# Shaping a minibinder against a CdiI immunity protein

The surface that this binder covers has two parts: a loop at the start of the target chain, rich in large hydrophobic side chains, and a helical face where aromatic rings lie beside charged groups. It belongs to a CdiI immunity protein domain-containing protein from Cytophagales, and the sequence used here may represent a single domain.

Target sequence: MFNWLFGKKQKQLTKFEYYEKWDFYGLLDDLHIAEEMLKNKNSGYSGEFDSVEQFREALEDEIDWIEYNNKTDLTQIHQWFLPTGVWDDFAGPDGLELGNRISKRTSKWIKGTAEERKRQ

The binder has 84 residues and meets this surface with three helices.

Starting design: SEEEIEQAEFYLLGEFDEAIQAHLAGEISDEEYLRRLEDIMEKLARAIEILQKEGNLESADEFIEVYNIVKGHYERAKKKVEAQ

Computed backbone of the complex, before any changes:
């Protein structure tokens, strides 16, 4: 079925590694989509941020730490995207599904979980 | 055949991970990185077509998810390169 795909057939990822990589790269993609969505918002506030642009800048900085600086503790991202978190204050109903997906995906990388401790 | 499909998924995501890590480490250029992602997307598209033609829509949907992740990373990197 896929013999044309494998030049020298060798399994590179374990099943655990595959799902970890899939979740992580999918999460990065979702975070970039979320950051882009905030560029089109003009109003709202949260107890933590005075404006949507201030939140967008904080999110952009956090994504850079994760993507380019090997940050593995995603607790801050997780908290922002919890139901009734900062994301909910700015994104509106169009962002509901995305926010829930980000919150779910980040749960395994929060400080103090068994999964996060294994990565330390 | 399920094992063959699993091996194809692991192989293609593995190629994607290797391309990202090599690019972050400065081991390949922006142009080589984009070329590798294009190749990976082409292979994913072919695998999706095969699975759809076989009627294995559940597996095809899994490969579509991987394709969309790779495409998202590709388009962001391409936009950065073109903005220079």
């Amino acid at each position: 079925m896929f013999n044309w795909l494998f030049g020298k057939k060798q399994k590179q990822l374990t099943k655990f590694e595959y799902y970890e990589k899939w979740d992580f790269y999918g999460l990065l993609d979702d975070l970039h989509i979320a950051e882009e969505m905030l560029k089109n918002k003009n109003s709202g506030y949260s107890g933590e941020f005075d404006s949507v642009e201030q939140f967008r800048e904080a999110l952009e900085d956090e994504i850079d730490w994760i993507e380019y600086n090997n940050k593995t503790d995603l607790t801050q991202i997780h908290q922002w995207f919890l139901p009734t978190g900062v994301w909910d204050d700015f994104a509106g109903p169009d962002g509901l599904e995305l926010g829930n997906r980000i919150s779910k995906r980040t749960s395994k990388w929060i400080k103090g979980t068994a999964e996060e401790r294994k990565r330390q | 055949s399920e094992e063959e499909i699993e091996q194809a998924e692991f192989y293609l995501l593995g190629e994607f991970d290797e391309a990202i890590q090599a690019h972050l480490a400065g081991e390949i250029s922006d142009e080589e990185y984009l070329r590798r992602l294009e190749d990976i997307m082409e292979k994913l598209a072919r695998a999706i077509e095969i699975l759809q033609k076989e009627g294995n829509l559940e597996s095809a949907d899994e490969f579509i998810e991987v394709y969309n992740i790779v495409k998202g990373h590709y388009e962001r990197a391409k936009k950065k390169v073109e903005a220079q």

All structures are computed, and the effect of each change on binding is likewise calculated rather than measured. Each variant is made from the running best and compared with it, and its changes carry forward only if it is predicted to be more likely to bind.

## Helix 1 and the target's N-terminal loop

The first variant changes binder alanine 8 to tryptophan. The alanine sits in helix 1, with its methyl group against Phe2 of the target loop. By the model, this variant is far less likely to bind. Trp8 finds no stable partner, and binder Ile5, Leu12 and Lys43 lose their contacts with target Phe2, Leu5 and Trp4, respectively. The large indole ring probably cannot fit where the methyl group does and displaces the loop.

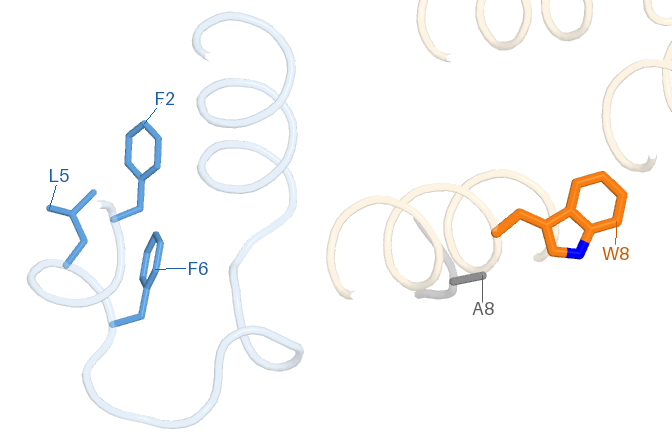
Binder alanine 8 to tryptophan, with the old side chain in gray, the new one in orange, and target Phe2, Leu5 and Phe6 in blue. These views use one predicted model apiece and draw its polar contacts as dashes; only those that persist from model to model count as bonds in the text.

Changing binder alanine 8 to isoleucine puts a branched aliphatic group in place of the same methyl beside target Phe2. The model rates the result less likely to bind. Ile8 makes no lasting contact, binder Ile5 and Leu12 again part from the loop, and binder Glu4 loses its hydrogen bond to the backbone of target Met1. Bulk close to the backbone seems to fit poorly here, even when it is hydrophobic.

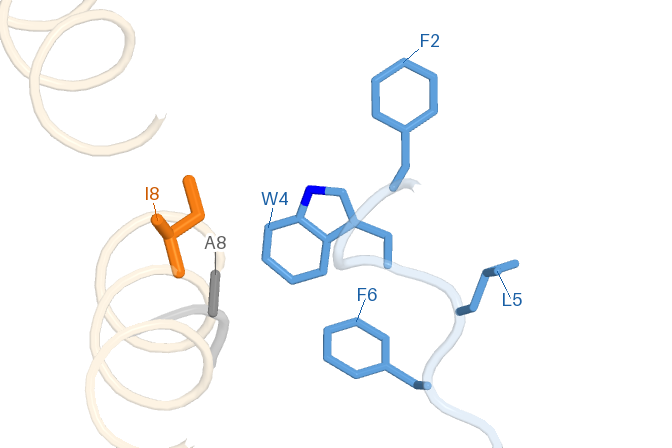
Binder alanine 8 to isoleucine, near target Phe2, Trp4, Leu5 and Phe6.

## Along helices 1 and 2

The next variant changes binder phenylalanine 10 to tyrosine and leucine 13 to valine. The phenylalanine rests on target Lys15 and Tyr18, while the leucine nestles among Tyr18, Lys21, Trp22 and the target's own Leu13. Together the changes make binding less likely in the model. Binder Tyr10 keeps the old ring's partners, but Val13 no longer reaches target Lys21 or Trp22. The shorter side chain is the likelier cause, although neither change is tested alone.

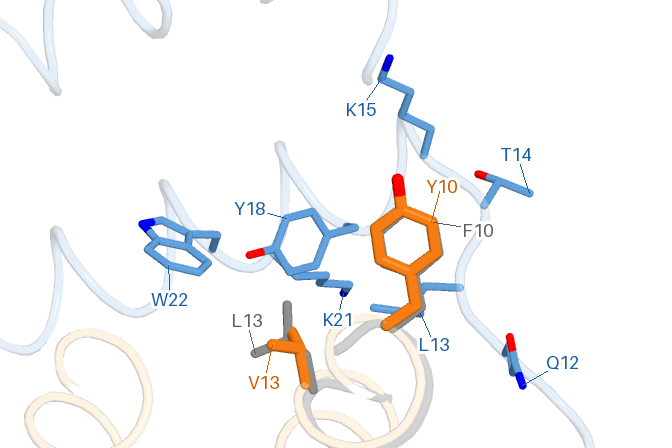
Binder phenylalanine 10 to tyrosine and leucine 13 to valine, with target Leu13, Lys15, Tyr18, Lys21 and Trp22.

Binder tyrosine 11 to threonine is paired with glutamate 54 to valine. Tyr11 lies against target Leu5 and Phe6, whereas Glu54, in helix 2, only grazes target Met1. The pair is predicted to be less likely to bind. Thr11 retains both partners and adds target Gln10, and Val54 has no persistent contact. These contacts do not readily explain the decline, though threonine may bury less of the loop than an aromatic ring does.

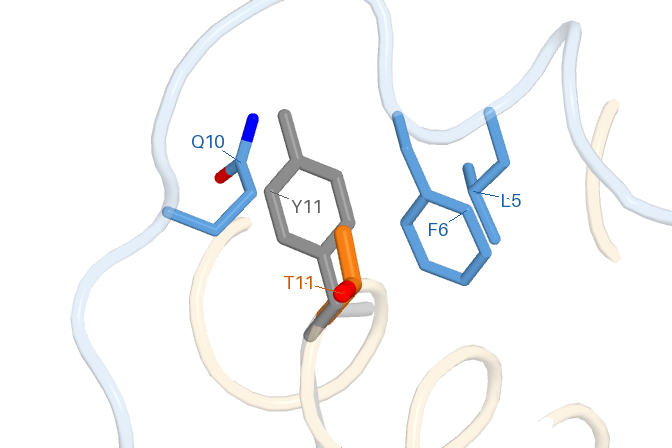
Binder tyrosine 11 to threonine, beside target Leu5, Phe6 and Gln10.

Another variant changes binder glutamate 4 to glycine and glutamate 9 to isoleucine. Glu4 lies along target Met1 and Phe2 and hydrogen-bonds to their backbone, and Glu9 both touches and hydrogen-bonds to target Tyr18. Binding becomes less likely, by the model. Gly4 merely brushes target Phe2, and Ile9 scarcely reaches target Trp22. Lost hydrogen bonds and packing at either site could be responsible, as could glycine's tendency to loosen a helix.

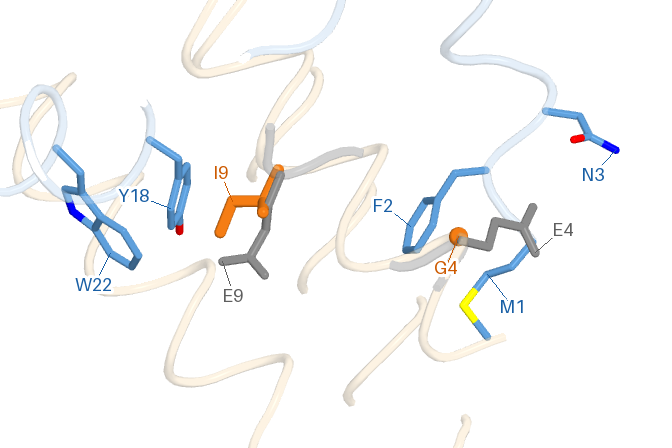
Binder glutamate 4 to glycine and glutamate 9 to isoleucine, with target Met1, Phe2, Tyr18 and Trp22.

Binder glutamate 9 to valine again alters the partner of target Tyr18, this time alongside lysine 43 to serine, at a helix 2 position that leans on target Trp4 and Leu5. The model finds this combination less likely to bind. Val9 touches Tyr18 but cannot hydrogen-bond through its side chain, Ser43 hardly reaches the loop, and binder Ile50 loses target Met1. The cost may come from the missing hydrogen bond, the loss of lysine's long carbon chain, or both.

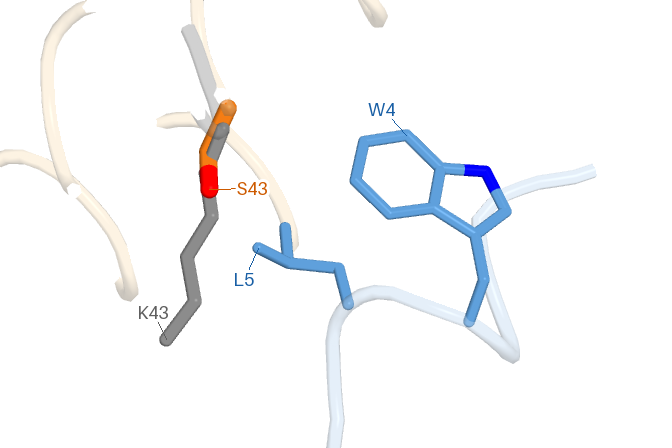
Binder lysine 43 to serine, next to target Trp4 and Leu5.

## Packing at the helical face and the loop

In helix 3, binder isoleucine 69 to alanine shortens a side chain that contacts target Trp22, Tyr25 and Gly26. This variant is far less likely to bind, according to the model. Ala69 reaches only Trp22, and a new hydrogen bond from binder Arg76 to target His32 does not compensate. A methyl group probably leaves the space beside the aromatic rings underfilled.

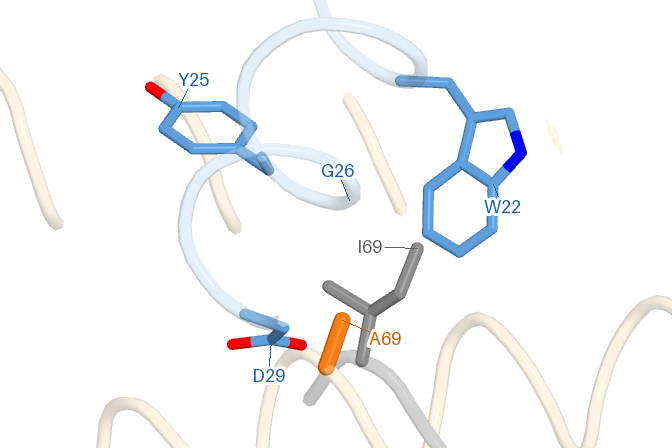
Binder isoleucine 69 to alanine, facing target Trp22, Tyr25, Gly26 and Asp29.

Back at the loop, binder alanine 8 to glutamate places a charge where the methyl group meets target Phe2. The modelled likelihood of binding is about the same, so Ala8 stays. Glu8 touches target Phe2 and Phe6, although binder Tyr11 and Leu12 lose target Leu5 and binder Lys43 loses target Trp4. Size alone therefore cannot explain position 8. Glutamate, flexible and unbranched near the backbone, may be tolerated because it keeps the Phe2 contact that tryptophan and isoleucine give up.

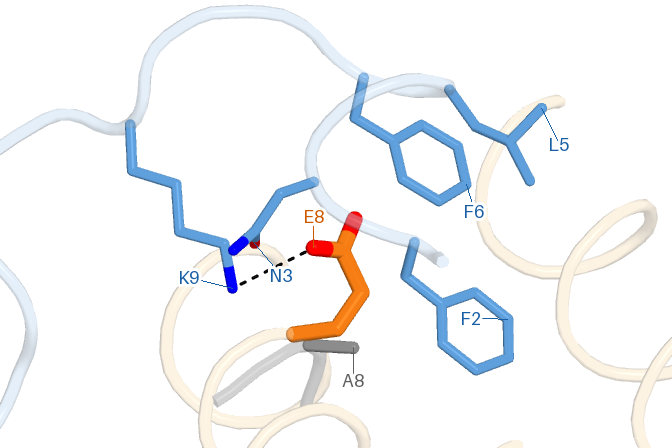
Binder alanine 8 to glutamate, among target Phe2, Leu5, Phe6 and Lys9.

Binder isoleucine 69 to leucine moves a branch within the side chain that meets target Trp22, Tyr25 and Gly26. By the model, the variant is far more likely to bind, and it becomes the running best. Leu69 keeps Trp22 and Tyr25 but not Gly26, and binder His73 gains a hydrogen bond to target Asp29. Since the two isomers are the same size, shape is the probable explanation: leucine may sit more comfortably against the rings, and it also suits a helix better.

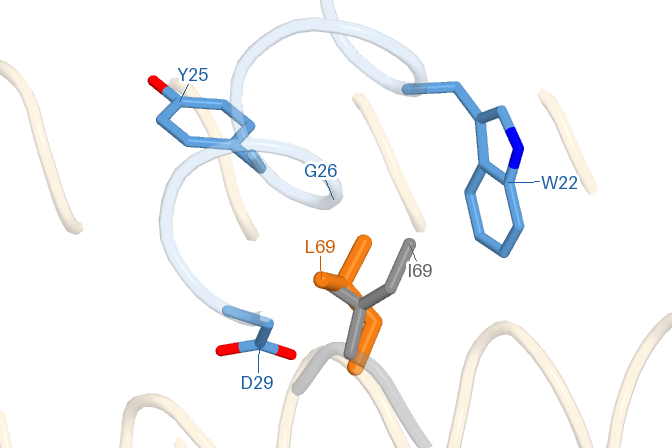
Binder isoleucine 69 to leucine, with target Trp22, Tyr25, Gly26 and Asp29.

With Leu69 in place, the next variant changes binder glutamate 9 to arginine and leucine 51 to methionine. Glu9 hydrogen-bonds to target Tyr18, and Leu51 in helix 2 touches target Phe2. The model judges binding more likely, and both changes carry forward. Arg9 preserves the hydrogen bond and packing with Tyr18, and Met51 stays on Phe2 as binder Ala47 and Ile50 leave it. A long polar side chain may suit position 9, but the contacts show no clear source of the gain, and neither change can be credited alone.

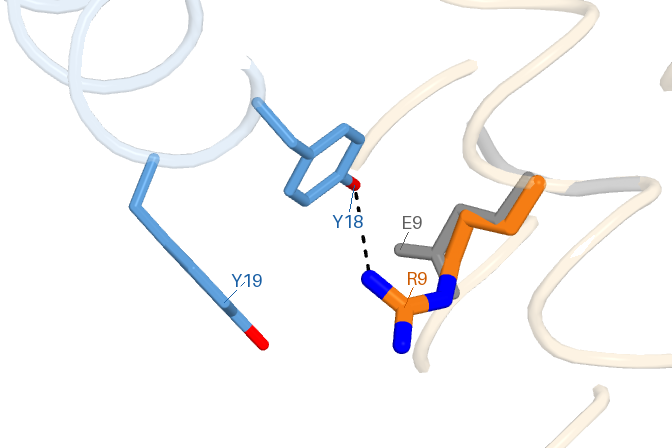
Binder glutamate 9 to arginine, beside target Tyr18 and Tyr19.

## Helix 3 at target Trp22 and Tyr25

Binder glutamate 65 to leucine removes a charge from a side chain resting on target Trp22. The variant is about as likely to bind in the model and is not kept. Leu65 touches the same ring, and binder Ala47 regains target Phe2. The methylene groups of glutamate may already supply the packing this position needs.

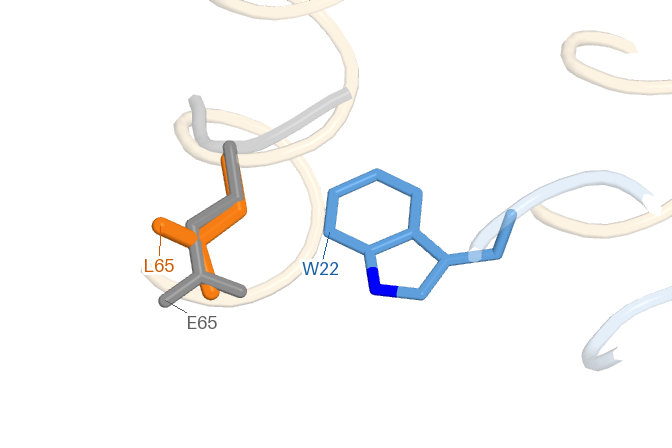
Binder glutamate 65 to leucine, with target Trp22.

Binder lysine 43 to alanine comes together with leucine 69 to proline. Lys43 contacts target Trp4 and Leu5, and Leu69 contacts target Trp22 and Tyr25. The predicted chance of binding falls. Ala43 keeps only Trp4, while Pro69 touches Tyr25 and trades Trp22 for target Asp29. Binder Val66 also loses Trp22, and binder Gln21 and His73 lose their hydrogen bonds to Tyr25. Proline plausibly distorts helix 3, though the shortened residue 43 may contribute.

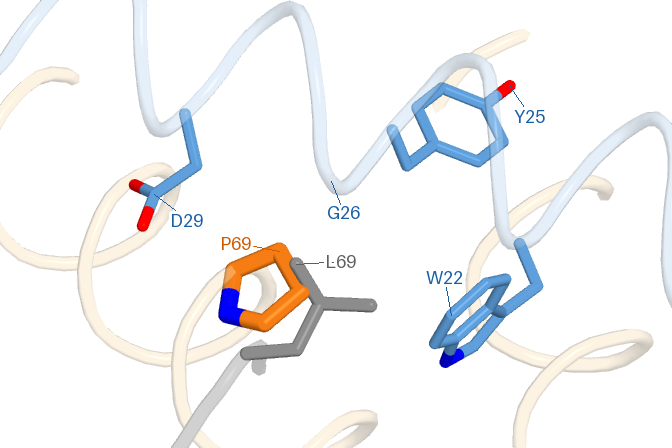
Binder leucine 69 to proline, opposite target Trp22, Tyr25, Gly26 and Asp29.

Binder glutamate 4 to leucine and leucine 69 to lysine alter, respectively, the hydrogen-bond partner of target Met1 and Phe2 and the side chain against target Trp22 and Tyr25. This design is less likely to bind, by the model. Leu4 only skims target Phe2 and Phe6. Lys69 still meets both rings, but binder Gln21 and His73 lose their hydrogen bonds to Tyr25. A partly buried charge at position 69, a looser hold on the loop, or both could account for the result.

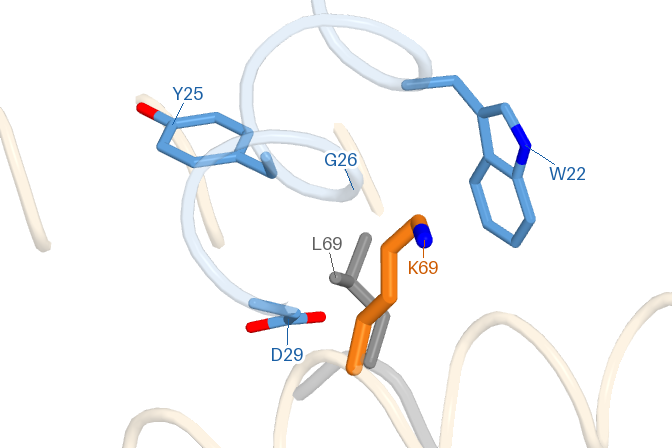
Binder leucine 69 to lysine, near target Trp22, Tyr25, Gly26 and Asp29.

## Around the edges of the interface

In helix 2, binder isoleucine 50 to glutamate replaces a hydrophobic neighbor of target Met1 and Trp4. The model sees little difference in the likelihood of binding, and Ile50 remains. Glu50 lies against Trp4 and hydrogen-bonds to it, while binder Glu54 takes up the contact with Met1. The new interactions may roughly offset the lost hydrophobic packing.

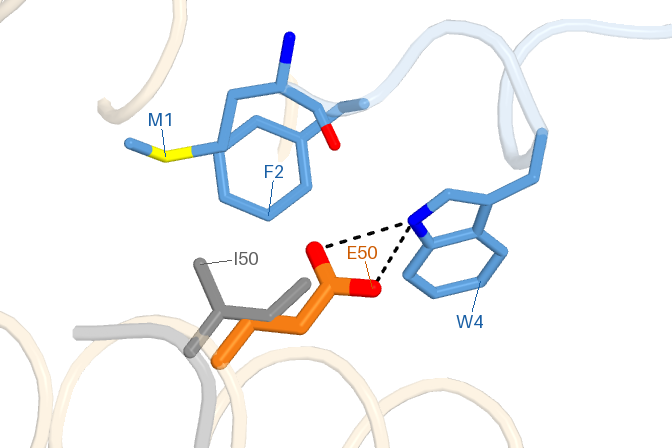
Binder isoleucine 50 to glutamate, with target Met1, Phe2 and Trp4.

In helix 3, binder glycine 72 to serine accompanies histidine 73 to tyrosine. Gly72 makes only glancing contact with target Asp29, while His73 touches target Tyr25 and Leu28 and hydrogen-bonds to Asp29 and the Tyr25 backbone. Predicted to be more likely to bind, this variant becomes the running best. Ser72 now supplies the hydrogen bond to Asp29, and Tyr73 keeps the backbone bond while lying against Tyr25 and Asp29. Binder Leu69 also reaches Asp29, and binder Lys79 forms a salt bridge with target Glu36. This polar network may explain the gain, perhaps helped by removing a glycine from the helix, but the two changes cannot be separated.

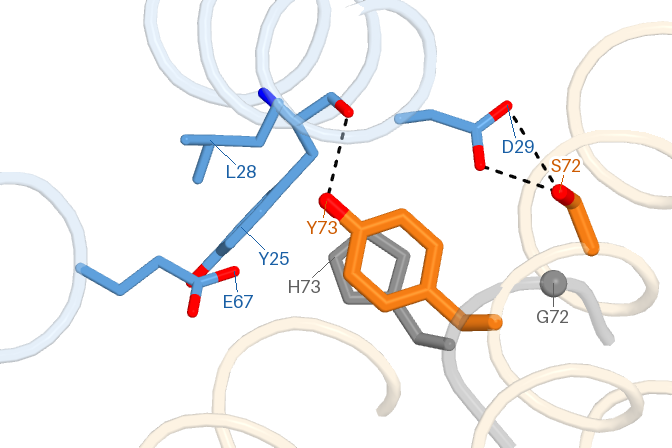
Binder glycine 72 to serine and histidine 73 to tyrosine, with target Tyr25, Leu28, Asp29 and Glu67.

The following variant changes binder glutamine 21 to leucine and glutamate 54 to arginine. Gln21, in helix 1, hydrogen-bonds to target Tyr25, and Glu54 lies just within reach of target Met1. Binding is about as likely as before by the model, so neither change is retained. Leu21 only brushes target Lys21 and Tyr25, while Arg54 settles against Met1. Either the glutamine's hydrogen bond matters little or gains at the loop balance its loss.

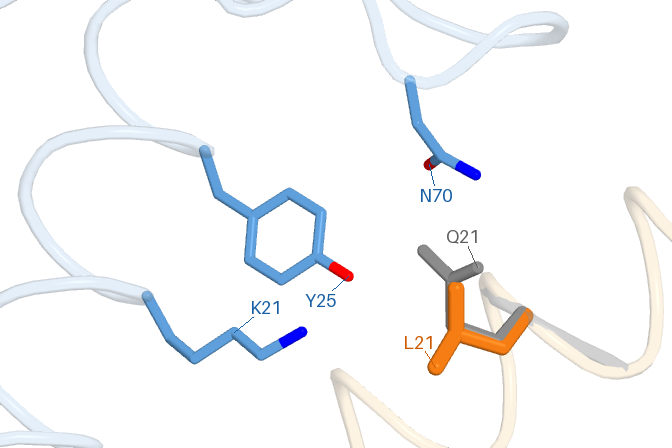
Binder glutamine 21 to leucine, near target Lys21, Tyr25 and Asn70.

Binder lysine 53 to glutamate is combined with tyrosine 73 to phenylalanine. Lys53, in helix 2, has no regular target partner, whereas Tyr73 contacts target Tyr25 and Asp29 and hydrogen-bonds to the Tyr25 backbone. The computed chance of binding holds roughly level, and the running best stands. Glu53 also stays clear of the target, and Phe73 gives up the hydrogen bond but touches target Tyr25, Leu28 and Asp29. The ring therefore seems to matter more than its hydroxyl group.

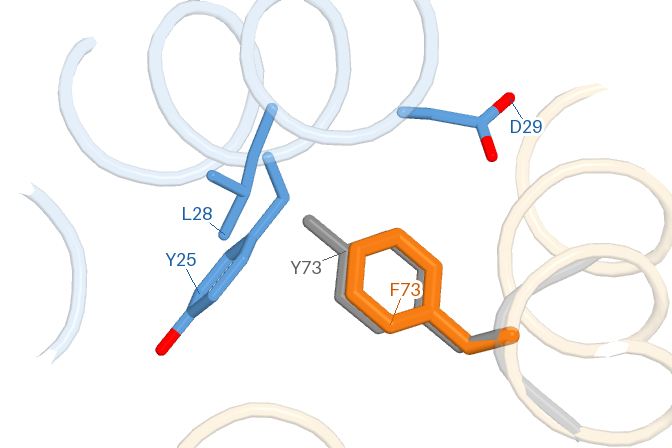
Binder tyrosine 73 to phenylalanine, beside target Tyr25, Leu28 and Asp29.

Binder arginine 46 to isoleucine exchanges a helix 2 side chain that lies along target Trp4. The model rates the variant about equally likely to bind, and Arg46 stays. Ile46 still touches Trp4, although binder Ile50 loses that ring and binder Glu4 loses its hydrogen bond to target Met1. Position 46 appears to offer a packing surface that does not depend on charge.

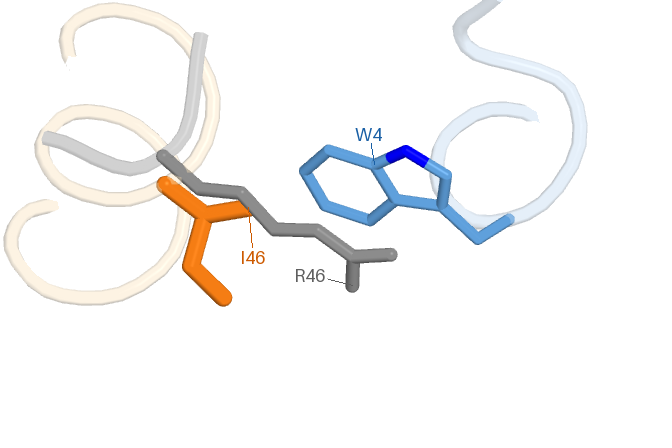
Binder arginine 46 to isoleucine, with target Trp4.

## The whole interface

The best design overall carries five changes: glutamate 9 to arginine, leucine 51 to methionine, isoleucine 69 to leucine, glycine 72 to serine and histidine 73 to tyrosine. By the model it is far more likely to bind than the starting design, and its interface is predicted with confidence.

Final design: SEEEIEQARFYLLGEFDEAIQAHLAGEISDEEYLRRLEDIMEKLARAIEIMQKEGNLESADEFIEVYNLVKSYYERAKKKVEAQ

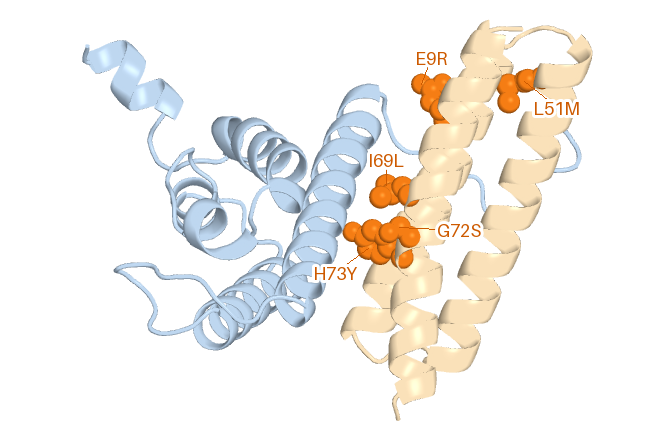
The final complex, with the target in pale blue, the binder in pale orange, and side chains that differ from the start as orange spheres.

On the target's helical face, the predictions favor well-fitted hydrophobic side chains against Trp22 and Tyr25. The clearest preference is for leucine at binder position 69, far ahead of isoleucine, which is in turn far ahead of alanine. Evidence from paired changes also supports leucine at binder position 13, a long hydrogen-bonding residue at 9 facing target Tyr18, and serine at 72 with an aromatic ring at 73 near target Asp29. Salt bridges from binder Asp17, Arg76 and Lys79 to target Lys21, Asp29 and Glu36 complete the modelled face, although no variant changes these residues.

At the target's loop, the predictions favor a binder residue 8 that stays in contact with target Phe2, as alanine and glutamate do. Less certainly, they favor keeping binder Glu4, Tyr11 and Lys43. Binder positions 21, 46, 50, 53 and 65 accept the substitutions tried with little predicted effect.

The main choices to avoid, by the model, are tryptophan or isoleucine at binder position 8 and alanine at 69. Proline or lysine at 69 and valine or isoleucine at 9 are also suspect, though each is tested only with another change. Added hydrophobicity alone brings no predicted gain on this surface, where the favored side chains have the length and branching to fit against the target's rings.